# Design review: a minibinder against a HicB family protein from Dyella

The target was a HicB family protein from Dyella, possibly a single domain of it, and the binder was a helical miniprotein of 64 residues. All structures and binding outcomes described here were computed, and none was measured.

Target sequence: MNLWAVMAVGEGFAHLEGTASFELYGVVSAADAHAALDKAIDLAVQRWPEIAQGREGAGAMIHAEEVNEITMTPGMEVDVVDVSWV

Starting design: SKVYEQIPVAFLASLSPEEAQKFIAELEKELKKRGYSEKEIGKALSEVIILYMRVSRQARLAAQ

Folding the sequences together gives this model.
């Protein structure tokens, strides 16, 4: 397991009576970059259920902009995400 | 009210990923020297990583 910094963008999501984009930032532990992205998305959906609700609209997609391995520090919070709607 | 609130955004946004990793390592050392707990340090470092990603992206988009 390695530590990953994840930055992703969701586009075409139903949000607040319209279509919106969001930015996803995360620090997650995972075996590889693909698993890190999937985990960050899962955590975001768990913490903000409106992402899952908006995804059922046509055209919603999430793509990674950066997934970079980073150095683990003892005591570091892992599996944390933040979401900002744009 | 967070330890890293005094980090200038423009400075943080100017760092390459390699420079950011070095900065985070030095921040850990400084927080240890100031007597913060391992948990407090770990939380602060994770928050700085997320902040760095956000401000670095904002700077890149603004330059387009």
């Amino acid at each position: 397991m390695n530590l990953w910094a994840v930055m992703a963008v969701g586009e075409g999501f139903a949000h607040l009576e319209g279509t919106a984009s969001f930015e996803l930032y995360g620090v997650v532990s995972a075996a590889d970059a693909h698993a890190a992205l999937d985990k960050a998305i899962d955590l975001a959906v768990q913490r903000w259920p409106e992402i899952a609700q908006g995804r059922e609209g046509a055209g919603a997609m999430i793509h990674a902009e950066e997934v970079n391995e980073i150095t683990m520090t003892p005591g570091m919070e892992v599996d944390v995400v933040d979401v900002s709607w744009v | 009210s967070k330890v890293y609130e005094q980090i200038p955004v423009a400075f943080l946004a100017s760092l390459s990923p390699e420079e950011a990793q070095k900065f985070i390592a030095e921040l850990e050392k400084e927080l240890k020297k100031r007597g913060y707990s391992e948990k407090e340090i770990g939380k602060a470092l994770s928050e700085v990583i997320i902040l760095y990603m956000r401000v670095s992206r904002q700077a890149r988009l603004a330059a387009q």

## The starting interface

The binder laid its fourth helix across the target's strands and an adjoining loop. At the loop end, binder Glu38, Lys43, Leu45 and Ser46, along with Glu28 from helix 3, met the stretch from target Thr73 to Glu77. In the middle, binder Ile49 rested against target Val27, Ile70 and Met76, while binder Met53 covered target Ala5, Val6 and Tyr25. Further along, binder Arg54, Arg57 and Arg60 formed salt bridges with the target's Asp82, Glu23 and Glu65.

Each mutant was compared with the baseline, meaning the best design up to that point.

## Helix 4 across the loop and strands

Gly42 to Arg, in helix 4, was predicted to be a neutral change. Glycine had only grazed target Gly75, Met76 and Glu77, whereas arginine leaned on Met76. Elsewhere, binder Ser46 lost its hydrogen bond to the target backbone and binder Arg54 gained one to target Ser84. Gains and losses may have cancelled, and Gly42 stayed.

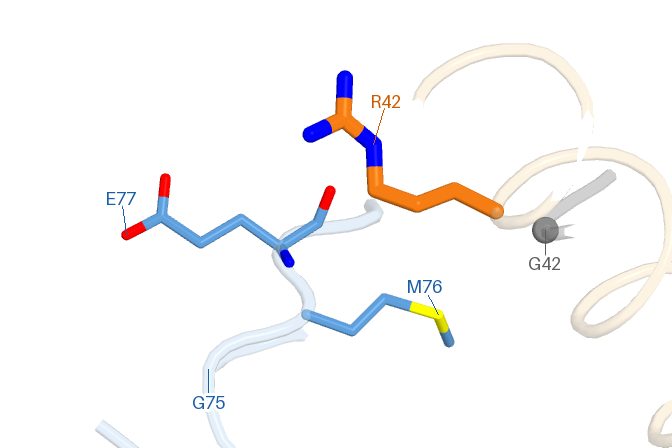
Gly42 to Arg, with the old residue in gray, the new side chain in orange and target Gly75, Met76 and Glu77 in blue. Each close-up shows one of several predicted models, with close polar atoms joined by dashes; the text follows the consensus of the predictions, so the two can differ.

In the model, Met53 to Val appeared to weaken binding. Valine kept target Tyr25 and touched Met7, but no longer reached Ala5 or Val6. A short, branched side chain probably could not fill this nonpolar patch as the long, flexible methionine did, and the edit was dropped.

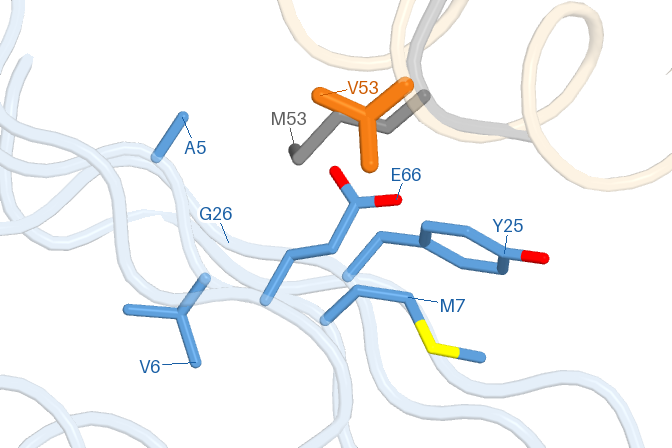
Met53 to Val, with target Ala5, Val6, Met7 and Tyr25.

Against the baseline, Arg54 to Val was predicted to give a poorer binder. Both residues lay against target Tyr25, but valine could not form the salt bridge to target Asp82. The loss of charge, of reach or of both may have been responsible, and valine also suits a helix less well. Arg54 was retained.

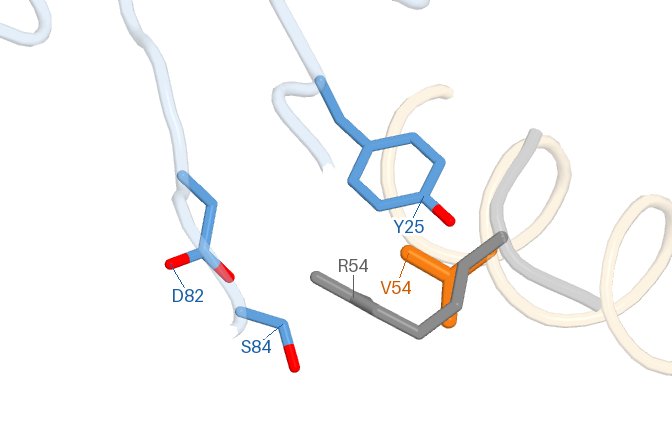
Arg54 to Val, with target Tyr25, Asp82 and Ser84.

As for Ser46 to Val, the mutant ended up with better predicted binding. Serine had touched target Glu77 and hydrogen-bonded to its backbone. Valine gave up that bond but nestled among target Val27, Met76, Glu77 and Val80, and binder Arg54 gained a hydrogen bond to target Ser84. These largely nonpolar surroundings seemed to favor a small hydrophobic group over a hydroxyl. Val46 entered the baseline.

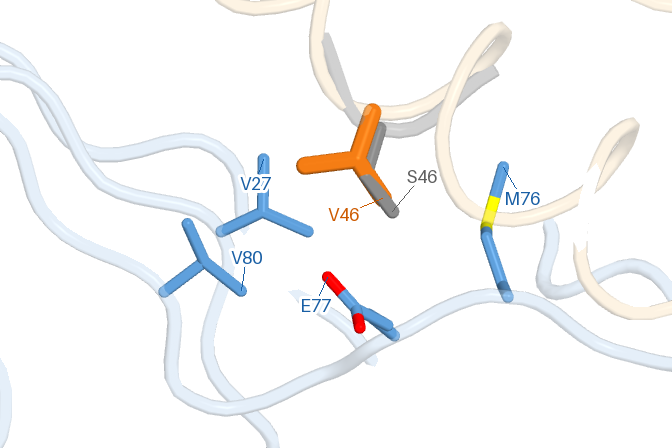
Ser46 to Val, with target Val27, Met76, Glu77 and Val80.

Lys39 to Thr, early in helix 4, was computed to make little difference. Either side chain only brushed target Gly75, so there was probably little to gain or lose. Binder Gln21 slipped away from target Ile70 without evident cost, and the baseline stood.

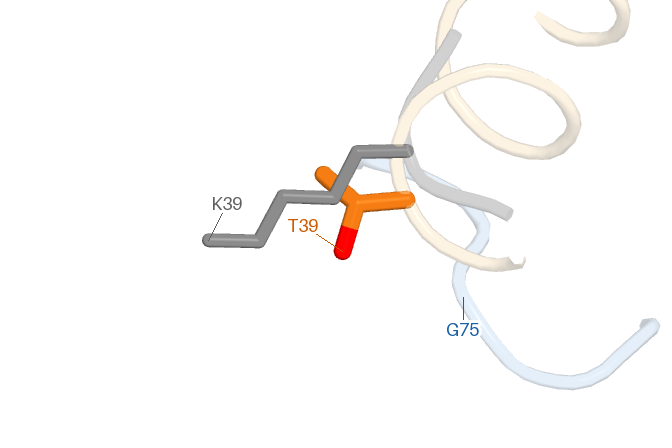
Lys39 to Thr, with target Gly75.

Met53 to Ser appeared to leave the modelled binder worse at binding the target. Methionine had covered target Ala5 and Tyr25, and serine reached only Tyr25. The salt bridge from binder Arg60 to target Glu65 also disappeared, as did the contact between binder Gln21 and target Ile70. As with valine, the side chain seemed too short for the site, and Met53 stayed.

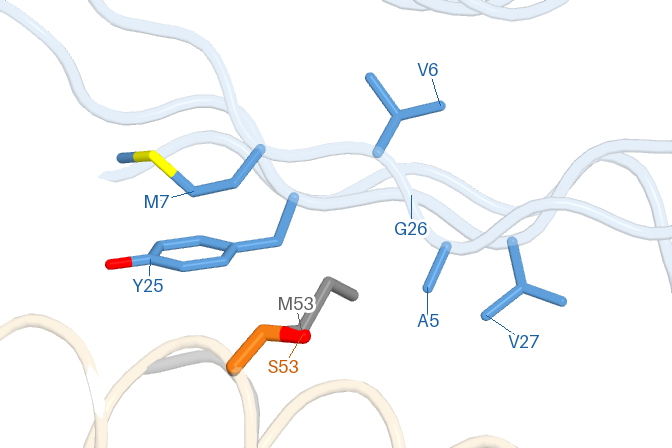
Met53 to Ser, with target Ala5, Val6, Met7 and Tyr25.

Compared with the baseline, Ile50 to Leu was predicted to leave binding unchanged. From the middle of helix 4, isoleucine had touched target Tyr25, and leucine spread onto Gly26 and Val27 as well. Binder Val46 lost target Val80, however, so the packing may simply have been redistributed. The edit was not kept.

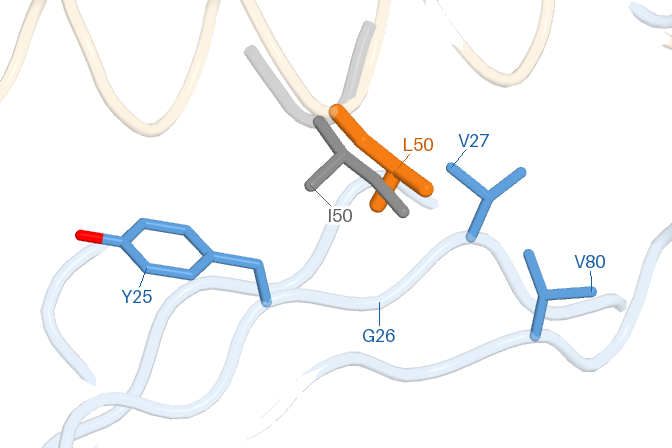
Ile50 to Leu, with target Tyr25, Gly26, Val27 and Val80.

## The neighboring helices and the rim of the site

With Gln21 to Lys, in helix 3, the mutant was expected to bind about as well as before. Glutamine had hydrogen-bonded to the backbone of target Glu69 and Thr71 and to the Thr71 side chain, while resting on Ile70. Lysine merely skimmed Glu69, and binder Ile50 picked up target Val27. The lost bonds may have been worth little because water can replace them at an interface edge. Gln21 remained.

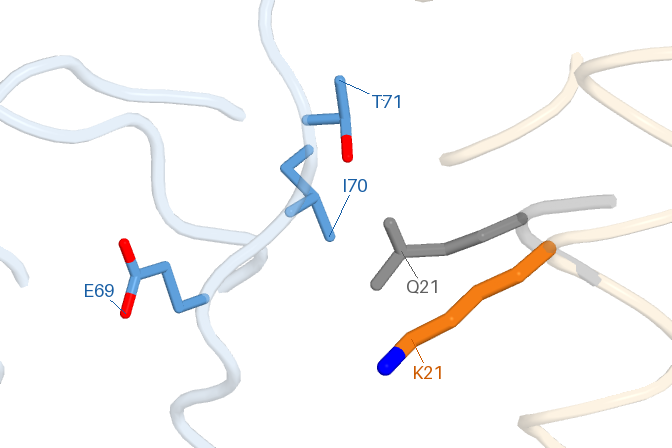
Gln21 to Lys, with target Glu69, Ile70 and Thr71.

Glu28 to Tyr, Glu38 to Val, Lys39 to Asn and Val46 to Trp, made together, were predicted to give a worse binder. Tyr28 added target Pro74 to its contact with Thr73, while Val38 and Asn39 had little or no hold on the loop. Trp46 left target Met76, extended to Gly26 and Val81, and hydrogen-bonded to the Val80 backbone.

Meanwhile, binder Arg54 lost its bonds to target Asp82 and Ser84, and binder Ile49 lost target Ile70. The bulky tryptophan may have shifted the helix, but no edit could be singled out, and none was carried forward.

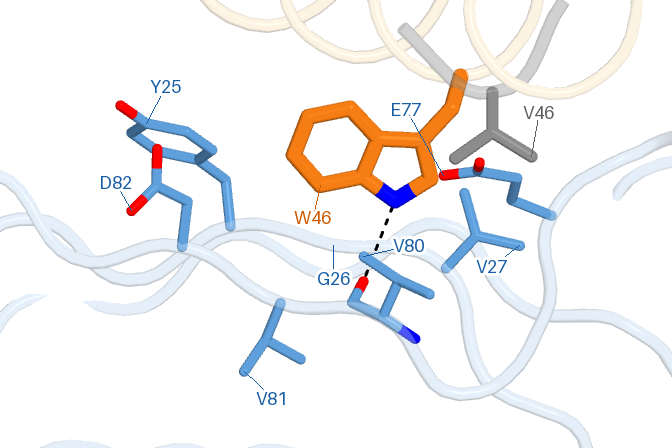
Val46 to Trp, with target Gly26, Val27, Glu77, Val80 and Val81.

In the model, Tyr52 to Arg appeared to improve binding. Tyrosine, on helix 4, had made no lasting contact with the target, whereas arginine formed a salt bridge with target Glu66. Binder Met53 also gained target Val6 and Met7, and binder Pro17 met target Asn68, although binder Arg60 gave up its own bridge to Glu66 and binder Val46 lost target Val80. A long, positive side chain plausibly suited this acidic edge. Arg52 joined Val46 in the baseline.

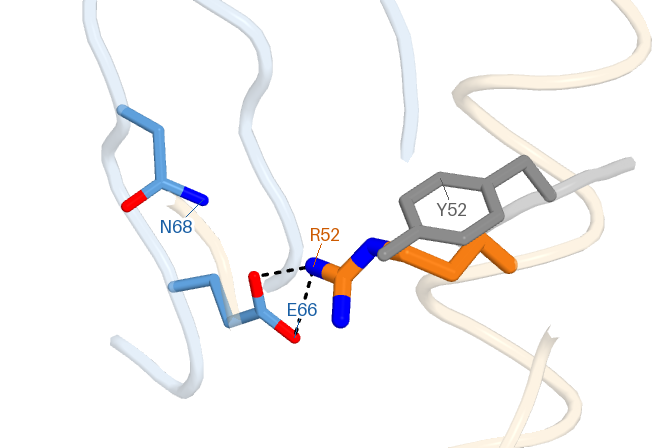
Tyr52 to Arg, with target Glu66 and Asn68.

Against that baseline, Val9 to Asn in the binder's helix 2 was predicted to leave binding as it was. Neither residue engaged the target in a sustained way, which fitted the result, and the baseline did not change.

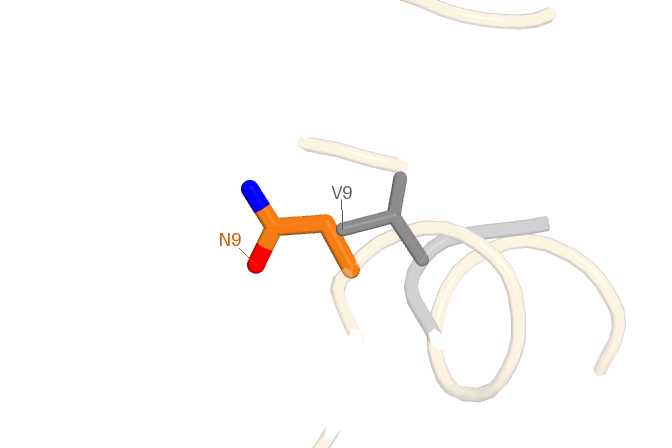
Binder Val9 to Asn, with no target residue near enough to be drawn.

As for Tyr4 to Ala, Val9 to Asn, Ile24 to Val and Ala25 to Asp, spread over helices 1 to 3, the combined mutant ended up binding better in the prediction. Only Asp25 approached the target, lightly touching its Thr71. Binder Gln21 gained a hydrogen bond to target Thr71 and lost one to the Glu69 backbone, and binder Arg60 recovered its bridge to target Glu66.

These contacts did not clearly explain the gain. Asn9 had been neutral alone and the other edits were never separated, so all four went into the baseline as a group.

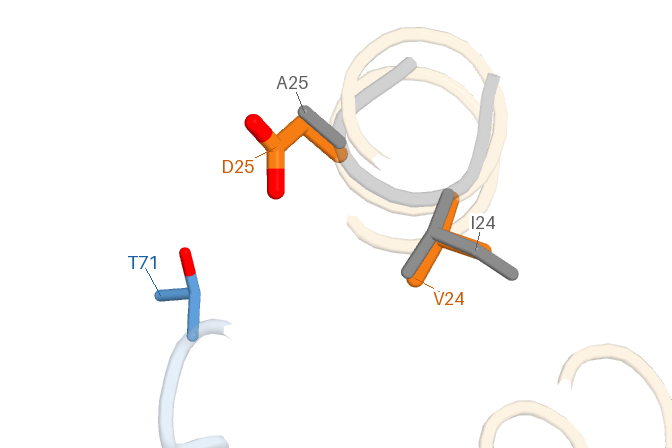
Ala25 to Asp and Ile24 to Val, with target Thr71.

## The acidic strands and the loop beside helix 4

Arg57 to Lys was probably a neutral change, according to the model. Lysine preserved the salt bridge to target Glu23 and the contacts with target Val9 and Glu65, and added packing against Met7 and Glu23. Either long, positive side chain seemed adequate, and Arg57 stayed.

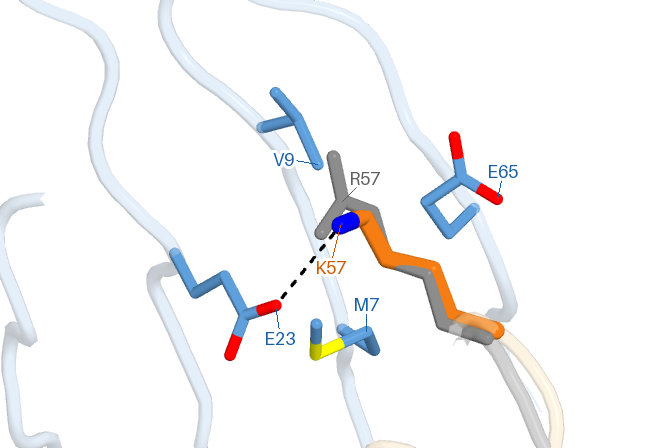
Arg57 to Lys, with target Met7, Val9, Glu23 and Glu65.

Lys39 to Thr, repeated on this baseline, appeared to leave modelled binding no better or worse. Both residues again made only glancing contact with target Gly75, which suggested a peripheral position. The edit was not adopted.

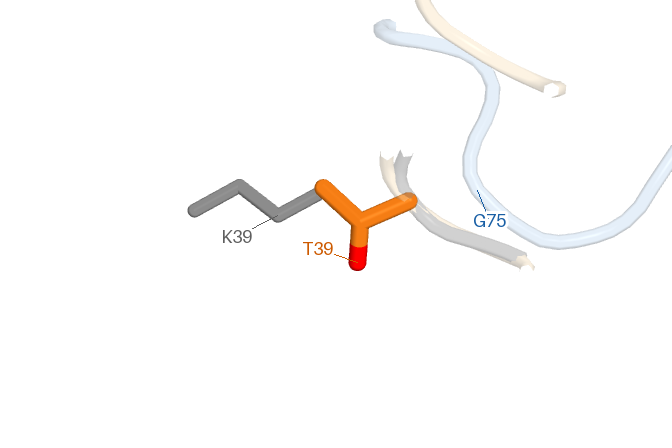
Lys39 to Thr, beside target Gly75.

Against the baseline, the combination of Glu38 to Met, Arg52 to Lys, Met53 to Glu and Arg54 to Trp was predicted to give a far poorer binder. The mutant could not be placed reliably on the target, so its contacts were unknown. In the baseline, Glu38 had touched target Pro74, Arg52 and Arg54 had paired with target Glu66 and Glu23, and Met53 had covered target Ala5, Val6, Met7 and Glu66. A carboxylate on that nonpolar patch, next to another acid, would probably be costly, but the edits could not be weighed separately. All were discarded.

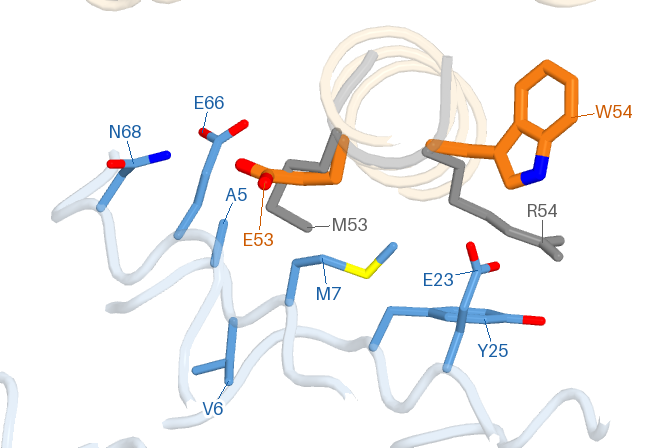
Met53 to Glu and Arg54 to Trp, laid onto the earlier design's pose, with target Ala5, Val6, Met7, Glu23, Tyr25 and Glu66.

With Arg54 to Leu, predicted binding ended up about the same. In this baseline arginine bridged to target Glu23 instead of Asp82, and hydrogen-bonded to Tyr25. Leucine lost those bonds but still lay against target Met7 and Tyr25, and binder Arg57 gained a bridge to target Glu65. Set beside the valine result, this suggested that reach or helix compatibility mattered more than charge, although the baselines differed. Arg54 remained.

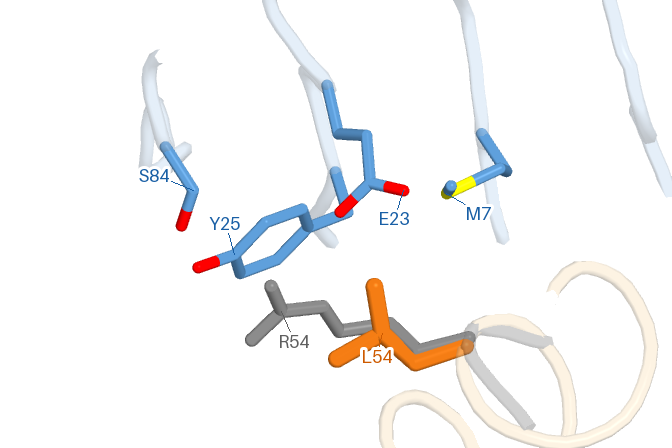
Arg54 to Leu, with target Met7, Glu23, Tyr25 and Ser84.

Arg52 to His was computed to make a worse binder. Histidine, shorter and mostly uncharged at neutral pH, lost the bridge to target Glu66 and found no stable replacement. Binder Met53 also lost target Glu66, and binder Arg54 lost target Met7 and Glu23. New nonpolar contacts from binder Ile49 and Ile50 apparently did not compensate, and Arg52 was kept.

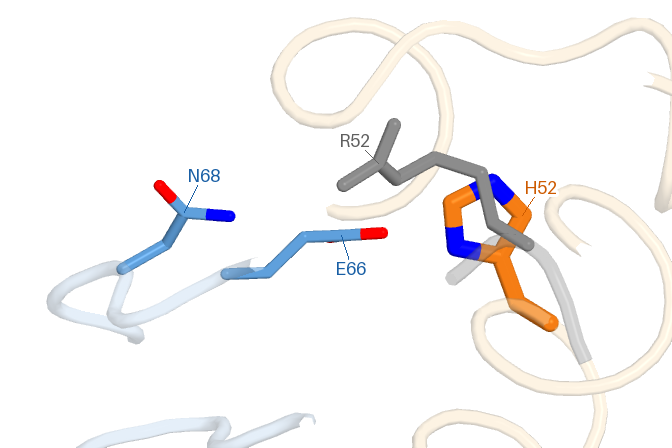
Arg52 to His, with target Glu66 and Asn68.

In the model, Gly42 to His appeared to weaken binding. Where glycine had hardly met the loop, histidine pressed against target Thr73 and Met76. Binder Leu45 moved from target Thr73 to Met72, binder Glu38 lost target Pro74, and binder Glu28 exchanged its packing against Thr73 for a hydrogen bond. The rigid ring may have crowded the loop in a way that the flexible arginine, on an earlier baseline, had not. Gly42 stayed.

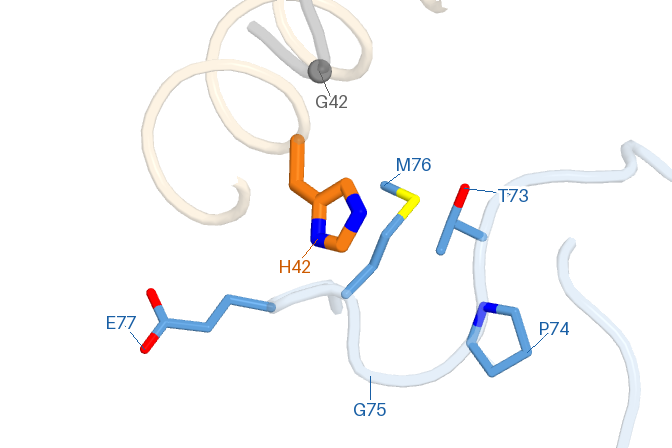
Gly42 to His, with target Thr73, Pro74, Gly75, Met76 and Glu77.

## The interface as a whole

The best design carried Tyr4 to Ala, Val9 to Asn, Ile24 to Val, Ala25 to Asp, Ser46 to Val and Tyr52 to Arg. It was predicted to bind far better than the starting design, and its interface was modelled with confidence.

Final design: SKVAEQIPNAFLASLSPEEAQKFVDELEKELKKRGYSEKEIGKALVEVIILRMRVSRQARLAAQ

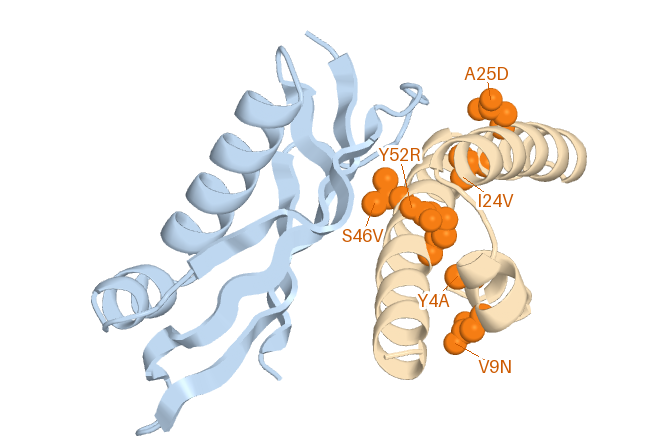
The whole final complex, with the target in pale blue, the binder in pale orange and the side chains that differ from the start as orange spheres.

The predictions favored a helix with a nonpolar center and positive side chains toward the target's acidic strands. Binder position 53 did best with a long hydrophobic residue, methionine, over target Ala5, Val6 and Met7. Position 46 favored a compact hydrophobic residue against target Val27 and Met76, and position 50 accepted isoleucine or leucine. Position 52 favored arginine reaching target Glu66, while position 57 took arginine or lysine opposite target Glu23. Binder Arg60 added to this charge pairing but was never varied. Position 54 seemed to need enough length to lie along target Met7 and Tyr25, with or without a charge.

Binder positions 9, 21 and 39 tolerated the single edits tried. The predictions argued against short side chains at 53, valine at 54, and histidine or tyrosine at 52. At 42, histidine was unfavorable and arginine offered nothing over glycine. Tryptophan at 46 or 54 and glutamate at 53 also deserved caution, though each appeared only alongside other edits.